The starting design is a 118-residue nanobody that sits against a helical stretch and nearby loops of its target, the UPF0102 protein VEZ01S_38_00600 from Vibrio. The structures and binding outcomes here are all computed predictions, with no affinity measurements behind them.

Target sequence: MSLLNKLAIGHKYEAKAQRYLAKQGLDFIEKNFHAKCGEIDLIMKDKQEFVFVEVKYRKQQHYGSGVDAVSHSKQLKIKKTAMLWMMKNNLSPSHTYFRFDVISLSSDPEKVEWIQNAIVEG

Starting nanobody: QWQLVESGGGLVQAGGSLRLSCTASGFTGSFYLMGWYRQTAGNEREWVAFIDLDGITYYADSVKGRFTISRDNAKNTVYLQMNSLKPEDTAVYYCATLESYSRLGLSWGQGTPVTVSS

In silico complex, binder last:
Amino acid sequence: MSLLNKLAIGHKYEAKAQRYLAKQGLDFIEKNFHAKCGEIDLIMKDKQEFVFVEVKYRKQQHYGSGVDAVSHSKQLKIKKTAMLWMMKNNLSPSHTYFRFDVISLSSDPEKVEWIQNAIVEG
Amino acid sequence: QWQLVESGGGLVQAGGSLRLSCTASGFTGSFYLMGWYRQTAGNEREWVAFIDLDGITYYADSVKGRFTISRDNAKNTVYLQMNSLKPEDTAVYYCATLESYSRLGLSWGQGTPVTVSS
Repeated sequence: MSLLNKLAIGHKYEAKAQRYLAKQGLDFIEKNFHAKCGEIDLIMKDKQEFVFVEVKYRKQQHYGSGVDAVSHSKQLKIKKTAMLWMMKNNLSPSHTYFRFDVISLSSDPEKVEWIQNAIVEG
Repeated sequence: QWQLVESGGGLVQAGGSLRLSCTASGFTGSFYLMGWYRQTAGNEREWVAFIDLDGITYYADSVKGRFTISRDNAKNTVYLQMNSLKPEDTAVYYCATLESYSRLGLSWGQGTPVTVSS
């Protein structure tokens, strides 16, 4: 599988994740926030809470949770990048409601796995 | 209790330079992120520049190429070198630090005024 095909698949599943979460009542804020320290795939708002979302796609034979697929190193990058995003948006992490979710998708639209608070602080 | 001590503000002519500094007096740890915000009269506070523990820098588009952020980890001090100053850079500049990847790690300075006259 070429690099271009992997990138196209990633963008497709990020768009699906955004639409799925919107149907669940979350408001879209931003996608593909890039910083030198890392990236955030999707930023949503669930009422007053900002939701930083890692989007994973899986072959149909995978049965693990989305949290198990996010390495410790990647979790640190996500946390660092989210803190930077909040500070750039004049949001104090100490006075802002936020969480980290993982959403795992496949070619089967019925197999959506959304894990809220999947990456804990600390 | 440690605190942030800012200095270097003042009045300067357009095209001039100033260097701001901010020291975490009494702090013995390390900051993940140090940086600067600014606030102009009648507007919301905006970020200016950040520098992380590894020395990676981030700049707002309005200051790229004119401002340089640096840090001295041994002194827990962050600097903002401001060159080619414009009247629109007039603001109160606030030092900010993030000591951890948690919501409890953010601290602010008292602000130092910078005025750029035309």

Numbering runs sequentially along each chain rather than following an antibody scheme. The nanobody's Leu33, Tyr37, Phe50, Leu98 and Leu106 gather around target Met87. Of its three binding loops, CDR1 meets target Lys80, CDR2 reaches target Lys36, and CDR3 extends to the target loop around Ser94. Each mutant is made from, and compared with, the best design so far: the incumbent.

## Mutant 1: Arg103 to Ser

Problem: Binder Arg103 forms a salt bridge with target Glu121, hydrogen bonds to target Ser94 and Thr96, and rests against target Phe98. What does serine do here?

Solution: Predicted binding is about the same, so the start remains the incumbent. Serine holds no steady contact, suggesting that arginine's interactions bring little net benefit.

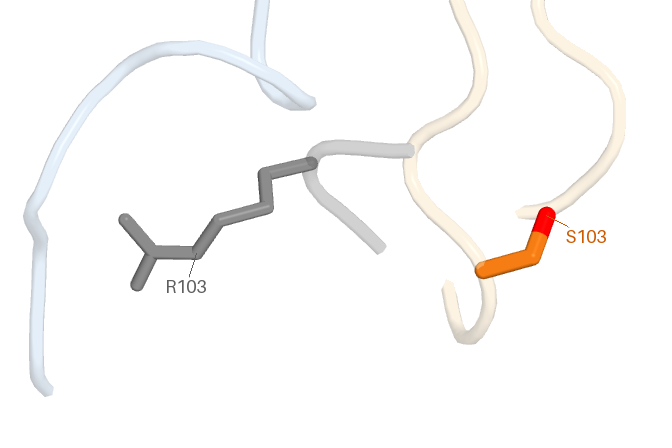
Arg103 to Ser, with the old binder overlaid on the new pose: old side chains are gray, new ones orange, and target residues blue, though none is near enough to appear here. Only one of the repeated predictions is pictured each time, with dashes for its possible hydrogen bonds; the text goes by what most predictions agree on, which may be fewer bonds.

## Mutant 2: Ala96 to Val

Problem: Binder Ala96 only grazes target Met87. Does a larger valine matter?

Solution: The calculation has no clear preference, and alanine stays. Valine settles against target Met87, but binder Leu98 and Leu106 lose that contact and binder Arg45 loses its backbone hydrogen bond to target Asn90. The changes may cancel.

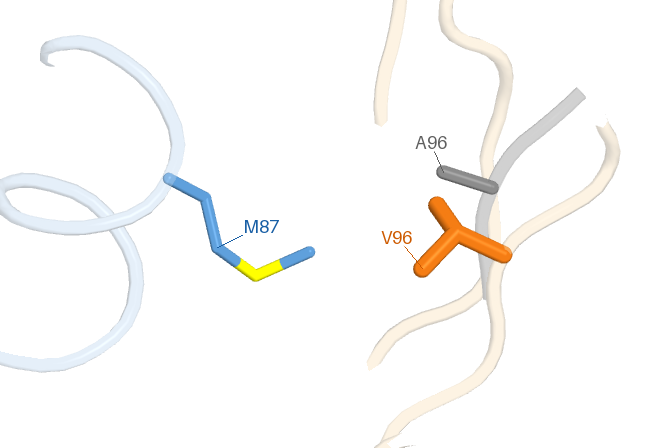
Ala96 to Val, beside target Met87.

## Mutant 3: Ile56 to Phe

Problem: Ile56, in CDR2, lies against target Lys36. How does an aromatic ring fare?

Solution: This mutant is predicted to bind better and becomes the incumbent. Phe56 keeps target Lys36 and adds neighboring Cys37, probably because its broad ring covers more of that loop.

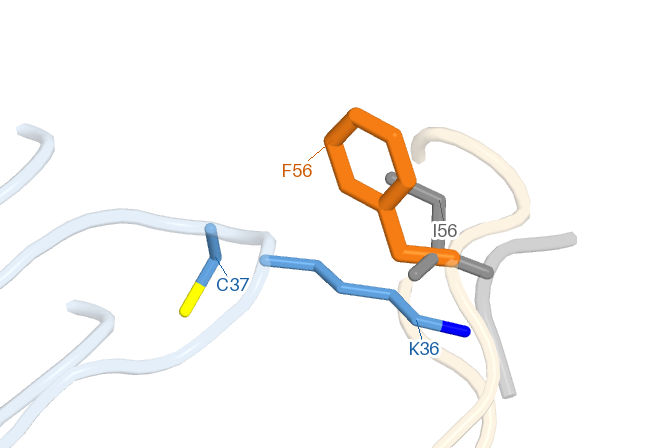
Ile56 to Phe, with target Lys36 and Cys37.

## Mutant 4: Leu33 to Trp

Problem: In the incumbent, binder Leu33 touches Leu84 and Met87 on the target helix. What happens with tryptophan?

Solution: The calculation disfavors it, so leucine stays. Trp33 merely brushes target Met83. Binder Tyr101 gains target Lys79, but hydrogen bonds to target Met87 and Asn90 disappear, as does the Cys37 contact. The bulky ring likely shifts the fit.

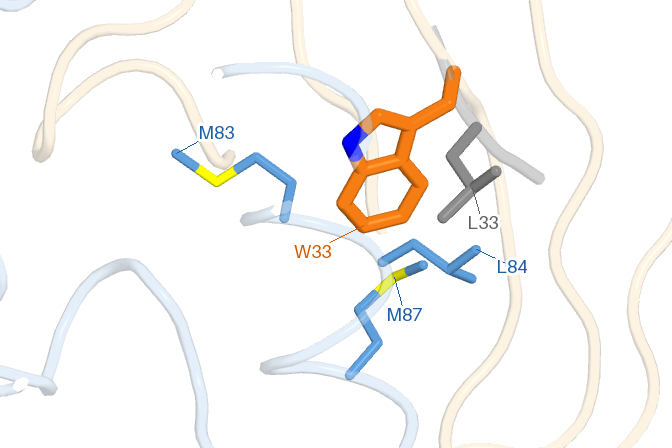
Leu33 to Trp, with target Met83, Leu84 and Met87.

## Mutant 5: Asp54 to Tyr

Problem: Asp54, in CDR2, forms a salt bridge with target Lys80. How does tyrosine compare?

Solution: Predicted binding is far worse, and Asp54 is retained. The mutant cannot be placed reliably on the target. Losing the charge pair is a plausible cause, though added bulk may contribute.

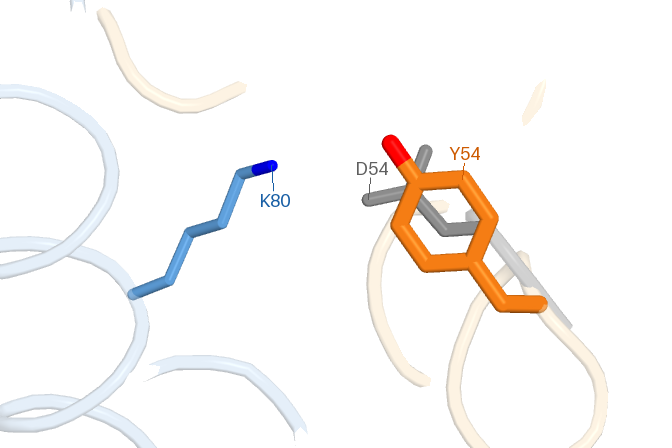
Asp54 to Tyr, near target Lys80.

## Mutant 6: Tyr32 to Glu

Problem: Tyr32, in CDR1, lies along target Lys80 and hydrogen bonds to its backbone. What does a negative charge do here?

Solution: Glutamate is strongly disfavored by the calculation and is dropped. The pose is uncertain, but a possible attraction to lysine seems a poor substitute for tyrosine's ring and hydroxyl.

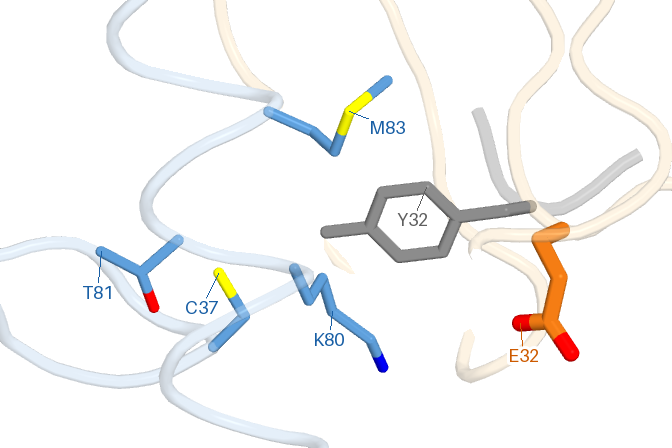
Tyr32 to Glu, with target Cys37, Lys80, Thr81 and Met83.

## Mutant 7: Phe56 to Ser

Problem: Binder Phe56 covers target Lys36 and Cys37. How does a small, polar serine perform?

Solution: It is predicted to bind worse, so Phe56 stays. No dependable pose emerges, but together with the isoleucine comparison, this suggests that the site rewards a broad nonpolar surface.

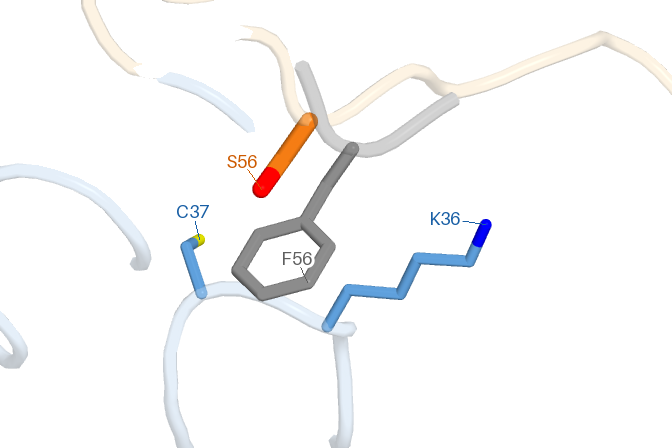
Phe56 to Ser, beside target Lys36 and Cys37.

## Mutant 8: Leu98 to Val

Problem: Leu98, in CDR3, nestles against target Met83 and Met87. What follows from shortening it to valine?

Solution: The mutation is disfavored by the calculation, and the incumbent stands. Its geometry is unresolved, though valine may be too short to reach the methionines.

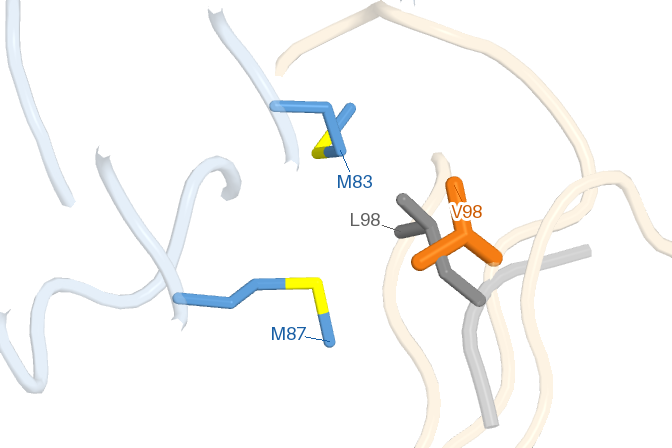
Leu98 to Val, with target Met83 and Met87.

## Mutant 9: Tyr32 to Thr

Problem: Binder Tyr32 meets target Lys80 through packing and a hydrogen bond. What about threonine, which also carries a hydroxyl?

Solution: Binding is predicted to be worse, so tyrosine remains. There is no trustworthy pose to inspect. Both replacements tried here remove the ring, which probably supplies packing surface and positions the hydroxyl.

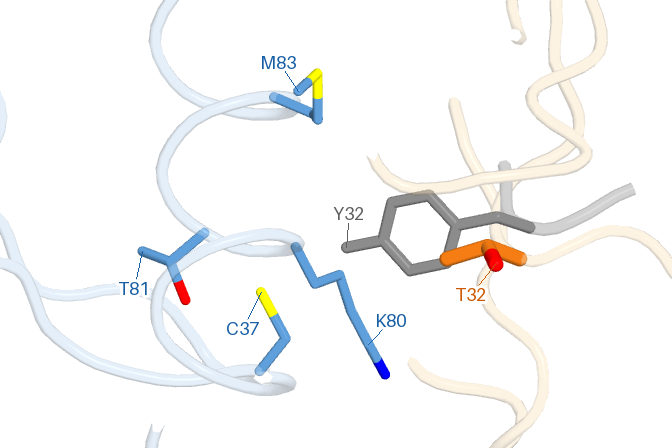
Tyr32 to Thr, with target Cys37, Lys80, Thr81 and Met83.

## Mutant 10: Leu104 to Pro

Problem: Leu104, in CDR3, makes only glancing contact with target Ser94. What does proline change?

Solution: The mutant is predicted to bind far better and takes over as incumbent. Pro104 fits against target Met83 and Pro93, and its backbone hydrogen bonds to target Ser94. Binder Phe50 and Tyr101 also pick up target Lys88 and Lys79, respectively. Proline restricts the backbone, so it may hold CDR3 in a shape suited to this surface.

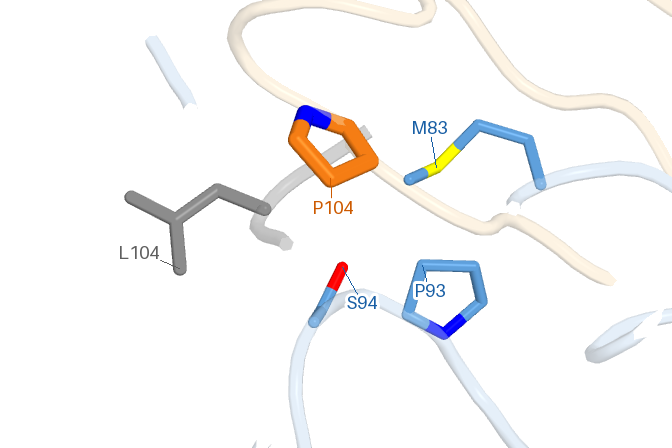
Leu104 to Pro, with the old binder overlaid on the new pose beside target Met83, Pro93 and Ser94.

## Mutant 11: Gly105 to Gln

Problem: Binder Gly105 skims target Ser94. Does glutamine make a difference?

Solution: The calculation favors it, and Gln105 joins the incumbent. It still only skims target Ser94, while binder Phe50 loses target Lys88. The contacts do not explain the gain.

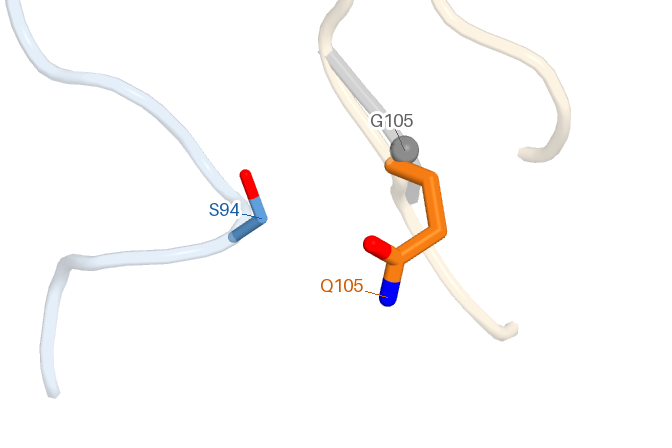
Gly105 to Gln, near target Ser94.

## Mutant 12: Ser102 to Arg

Problem: Binder Ser102 lightly touches target Lys79 and Glu121. How does a long, positive arginine fare between these opposite charges?

Solution: The prediction is essentially unchanged, and serine is kept. Arg102 only brushes target Glu121, without forming a salt bridge.

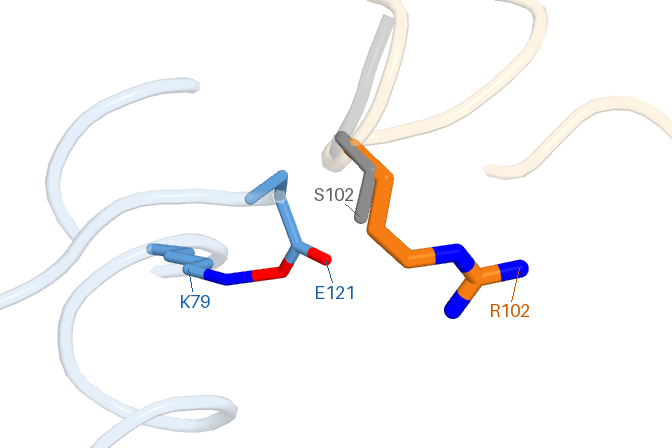
Ser102 to Arg, with target Lys79 and Glu121.

## Mutant 13: Tyr58 to Leu

Problem: Tyr58, in CDR2, spans target Lys36 and Leu84. What happens with leucine?

Solution: Far worse binding is predicted, so Tyr58 stays. The pose is unreliable, but leucine may lack the reach and flat face needed to bridge the target's loop and helix.

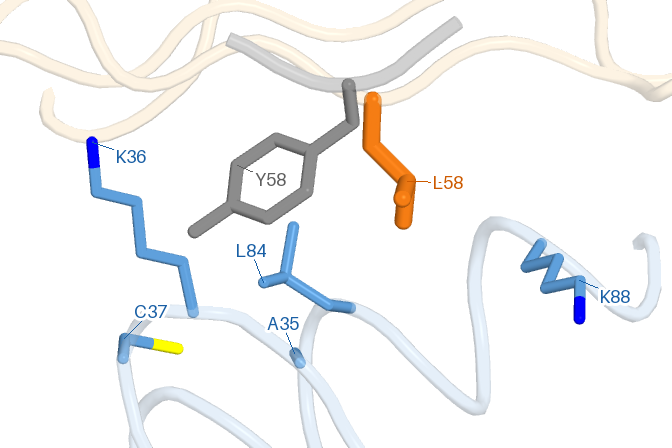
Tyr58 to Leu, with target Ala35, Lys36, Cys37, Leu84 and Lys88.

## Mutant 14: Tyr58 to Phe and Pro104 to Lys

Problem: Binder Tyr58 touches target Lys36 and Leu84, while binder Pro104 touches target Met83 and Pro93. What if they become phenylalanine and lysine together?

Solution: The calculation strongly disfavors the pair, and neither is kept. No clear pose results. Losing proline is a reasonable suspect given mutant 10, but the missing tyrosine hydroxyl could also matter, and neither mutation is tested alone.

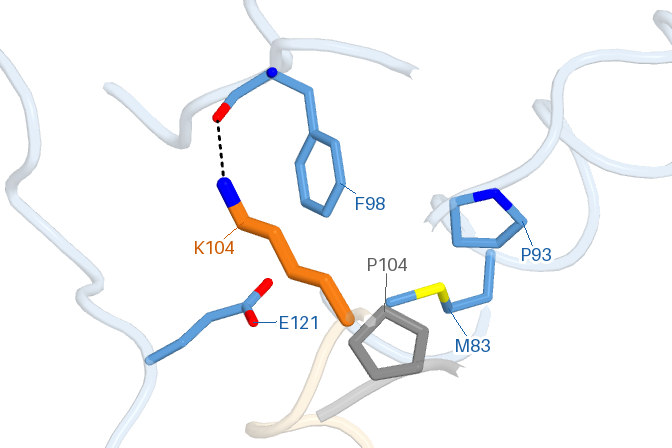
Pro104 to Lys, with target Met83, Pro93, Phe98 and Glu121.

## Mutant 15: Thr57 to Asp

Problem: Binder Thr57 hydrogen bonds through its backbone to target Lys36. What does aspartate do beside that lysine?

Solution: Predicted binding stays level, leaving threonine in place. Asp57 keeps the hydrogen bond and adds a salt bridge to target Lys36, and binder Phe50 regains target Lys88. The cost of stripping water from the charges may offset these gains.

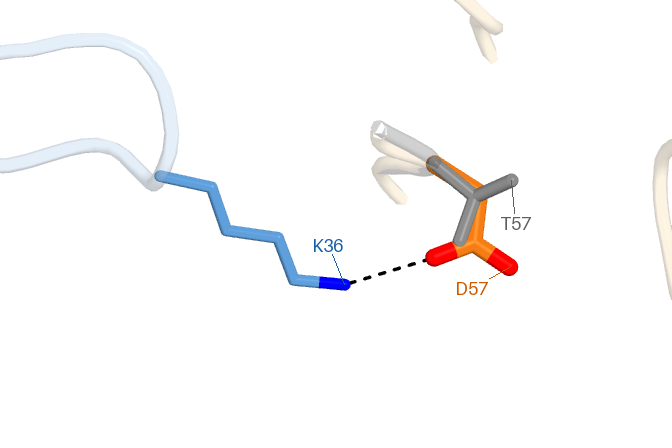
Thr57 to Asp, beside target Lys36.

## Mutant 16: Tyr101 to Ile and Leu106 to Thr

Problem: In CDR3, Tyr101 rests on target Leu76, Lys79 and Lys80, and Leu106 on target Ser92. How do isoleucine and threonine fare together?

Solution: The pair is favored by the calculation, and both are carried forward. Ile101 trades target Leu76 for Met83, while Thr106 adds contact with target Met87 and a hydrogen bond to target Ser92. Binder Pro104 gains a backbone-to-backbone hydrogen bond with target Ser94, and binder Phe50 recovers target Lys88, although binder Leu98 loses target Met87. CDR3 may sit more snugly, but neither mutation can be credited alone.

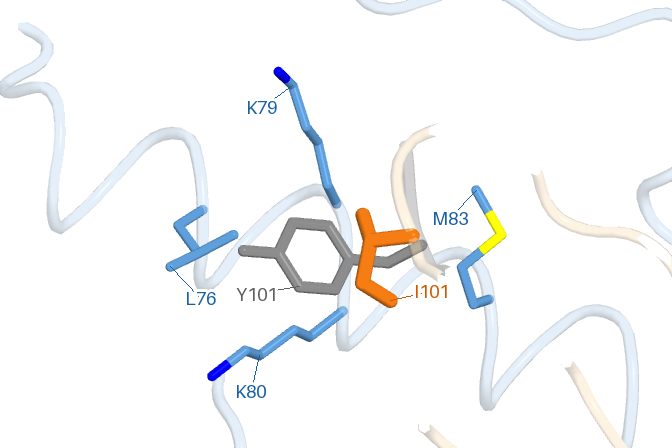
Tyr101 to Ile, with target Leu76, Lys79, Lys80 and Met83.

## What this target wants

The best design of the series is mutant 16, which combines Ile56 to Phe, Tyr101 to Ile, Leu104 to Pro, Gly105 to Gln and Leu106 to Thr. It is predicted to bind far better than the start, with a confidently modelled interface.

Final nanobody: QWQLVESGGGLVQAGGSLRLSCTASGFTGSFYLMGWYRQTAGNEREWVAFIDLDGFTYYADSVKGRFTISRDNAKNTVYLQMNSLKPEDTAVYYCATLESISRPQTSWGQGTPVTVSS

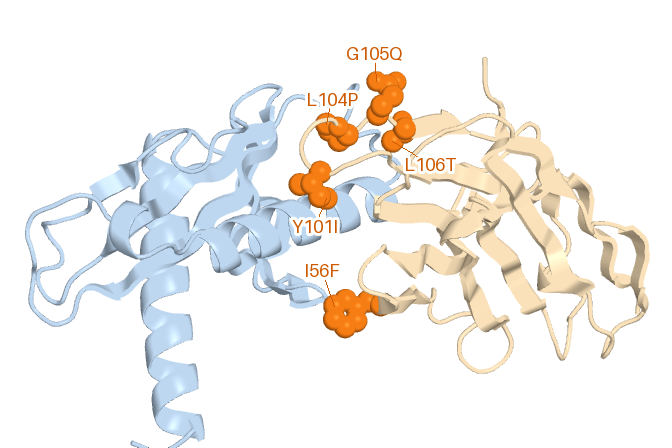
The final complex, with the target pale blue, the binder pale orange, and side chains that differ from the start as orange spheres.

The predictions favor well-fitted nonpolar cover for target Met83, Leu84 and Met87, supplied by binder Leu33, Tyr37, Phe50 and Leu98. Size appears to matter, since both tryptophan at 33 and valine at 98 are disfavored. Around target Lys80, they favor keeping binder Tyr32 and the negative charge of Asp54. By target Lys36, they prefer the aromatic rings of binder Phe56 and Tyr58.

In CDR3, the largest predicted gain comes from proline at 104, facing target Met83, Pro93 and Ser94. Glutamine at binder position 105 is favored for unclear reasons, and isoleucine at 101 and threonine at 106 are favored as a pair.

Adding charge at binder positions 57 or 102, or removing it at 103, makes little predicted difference. What the predictions advise against is crowding the target helix, shortening binder Leu98, removing the rings at 32, 56 or 58, or giving up Asp54's salt bridge.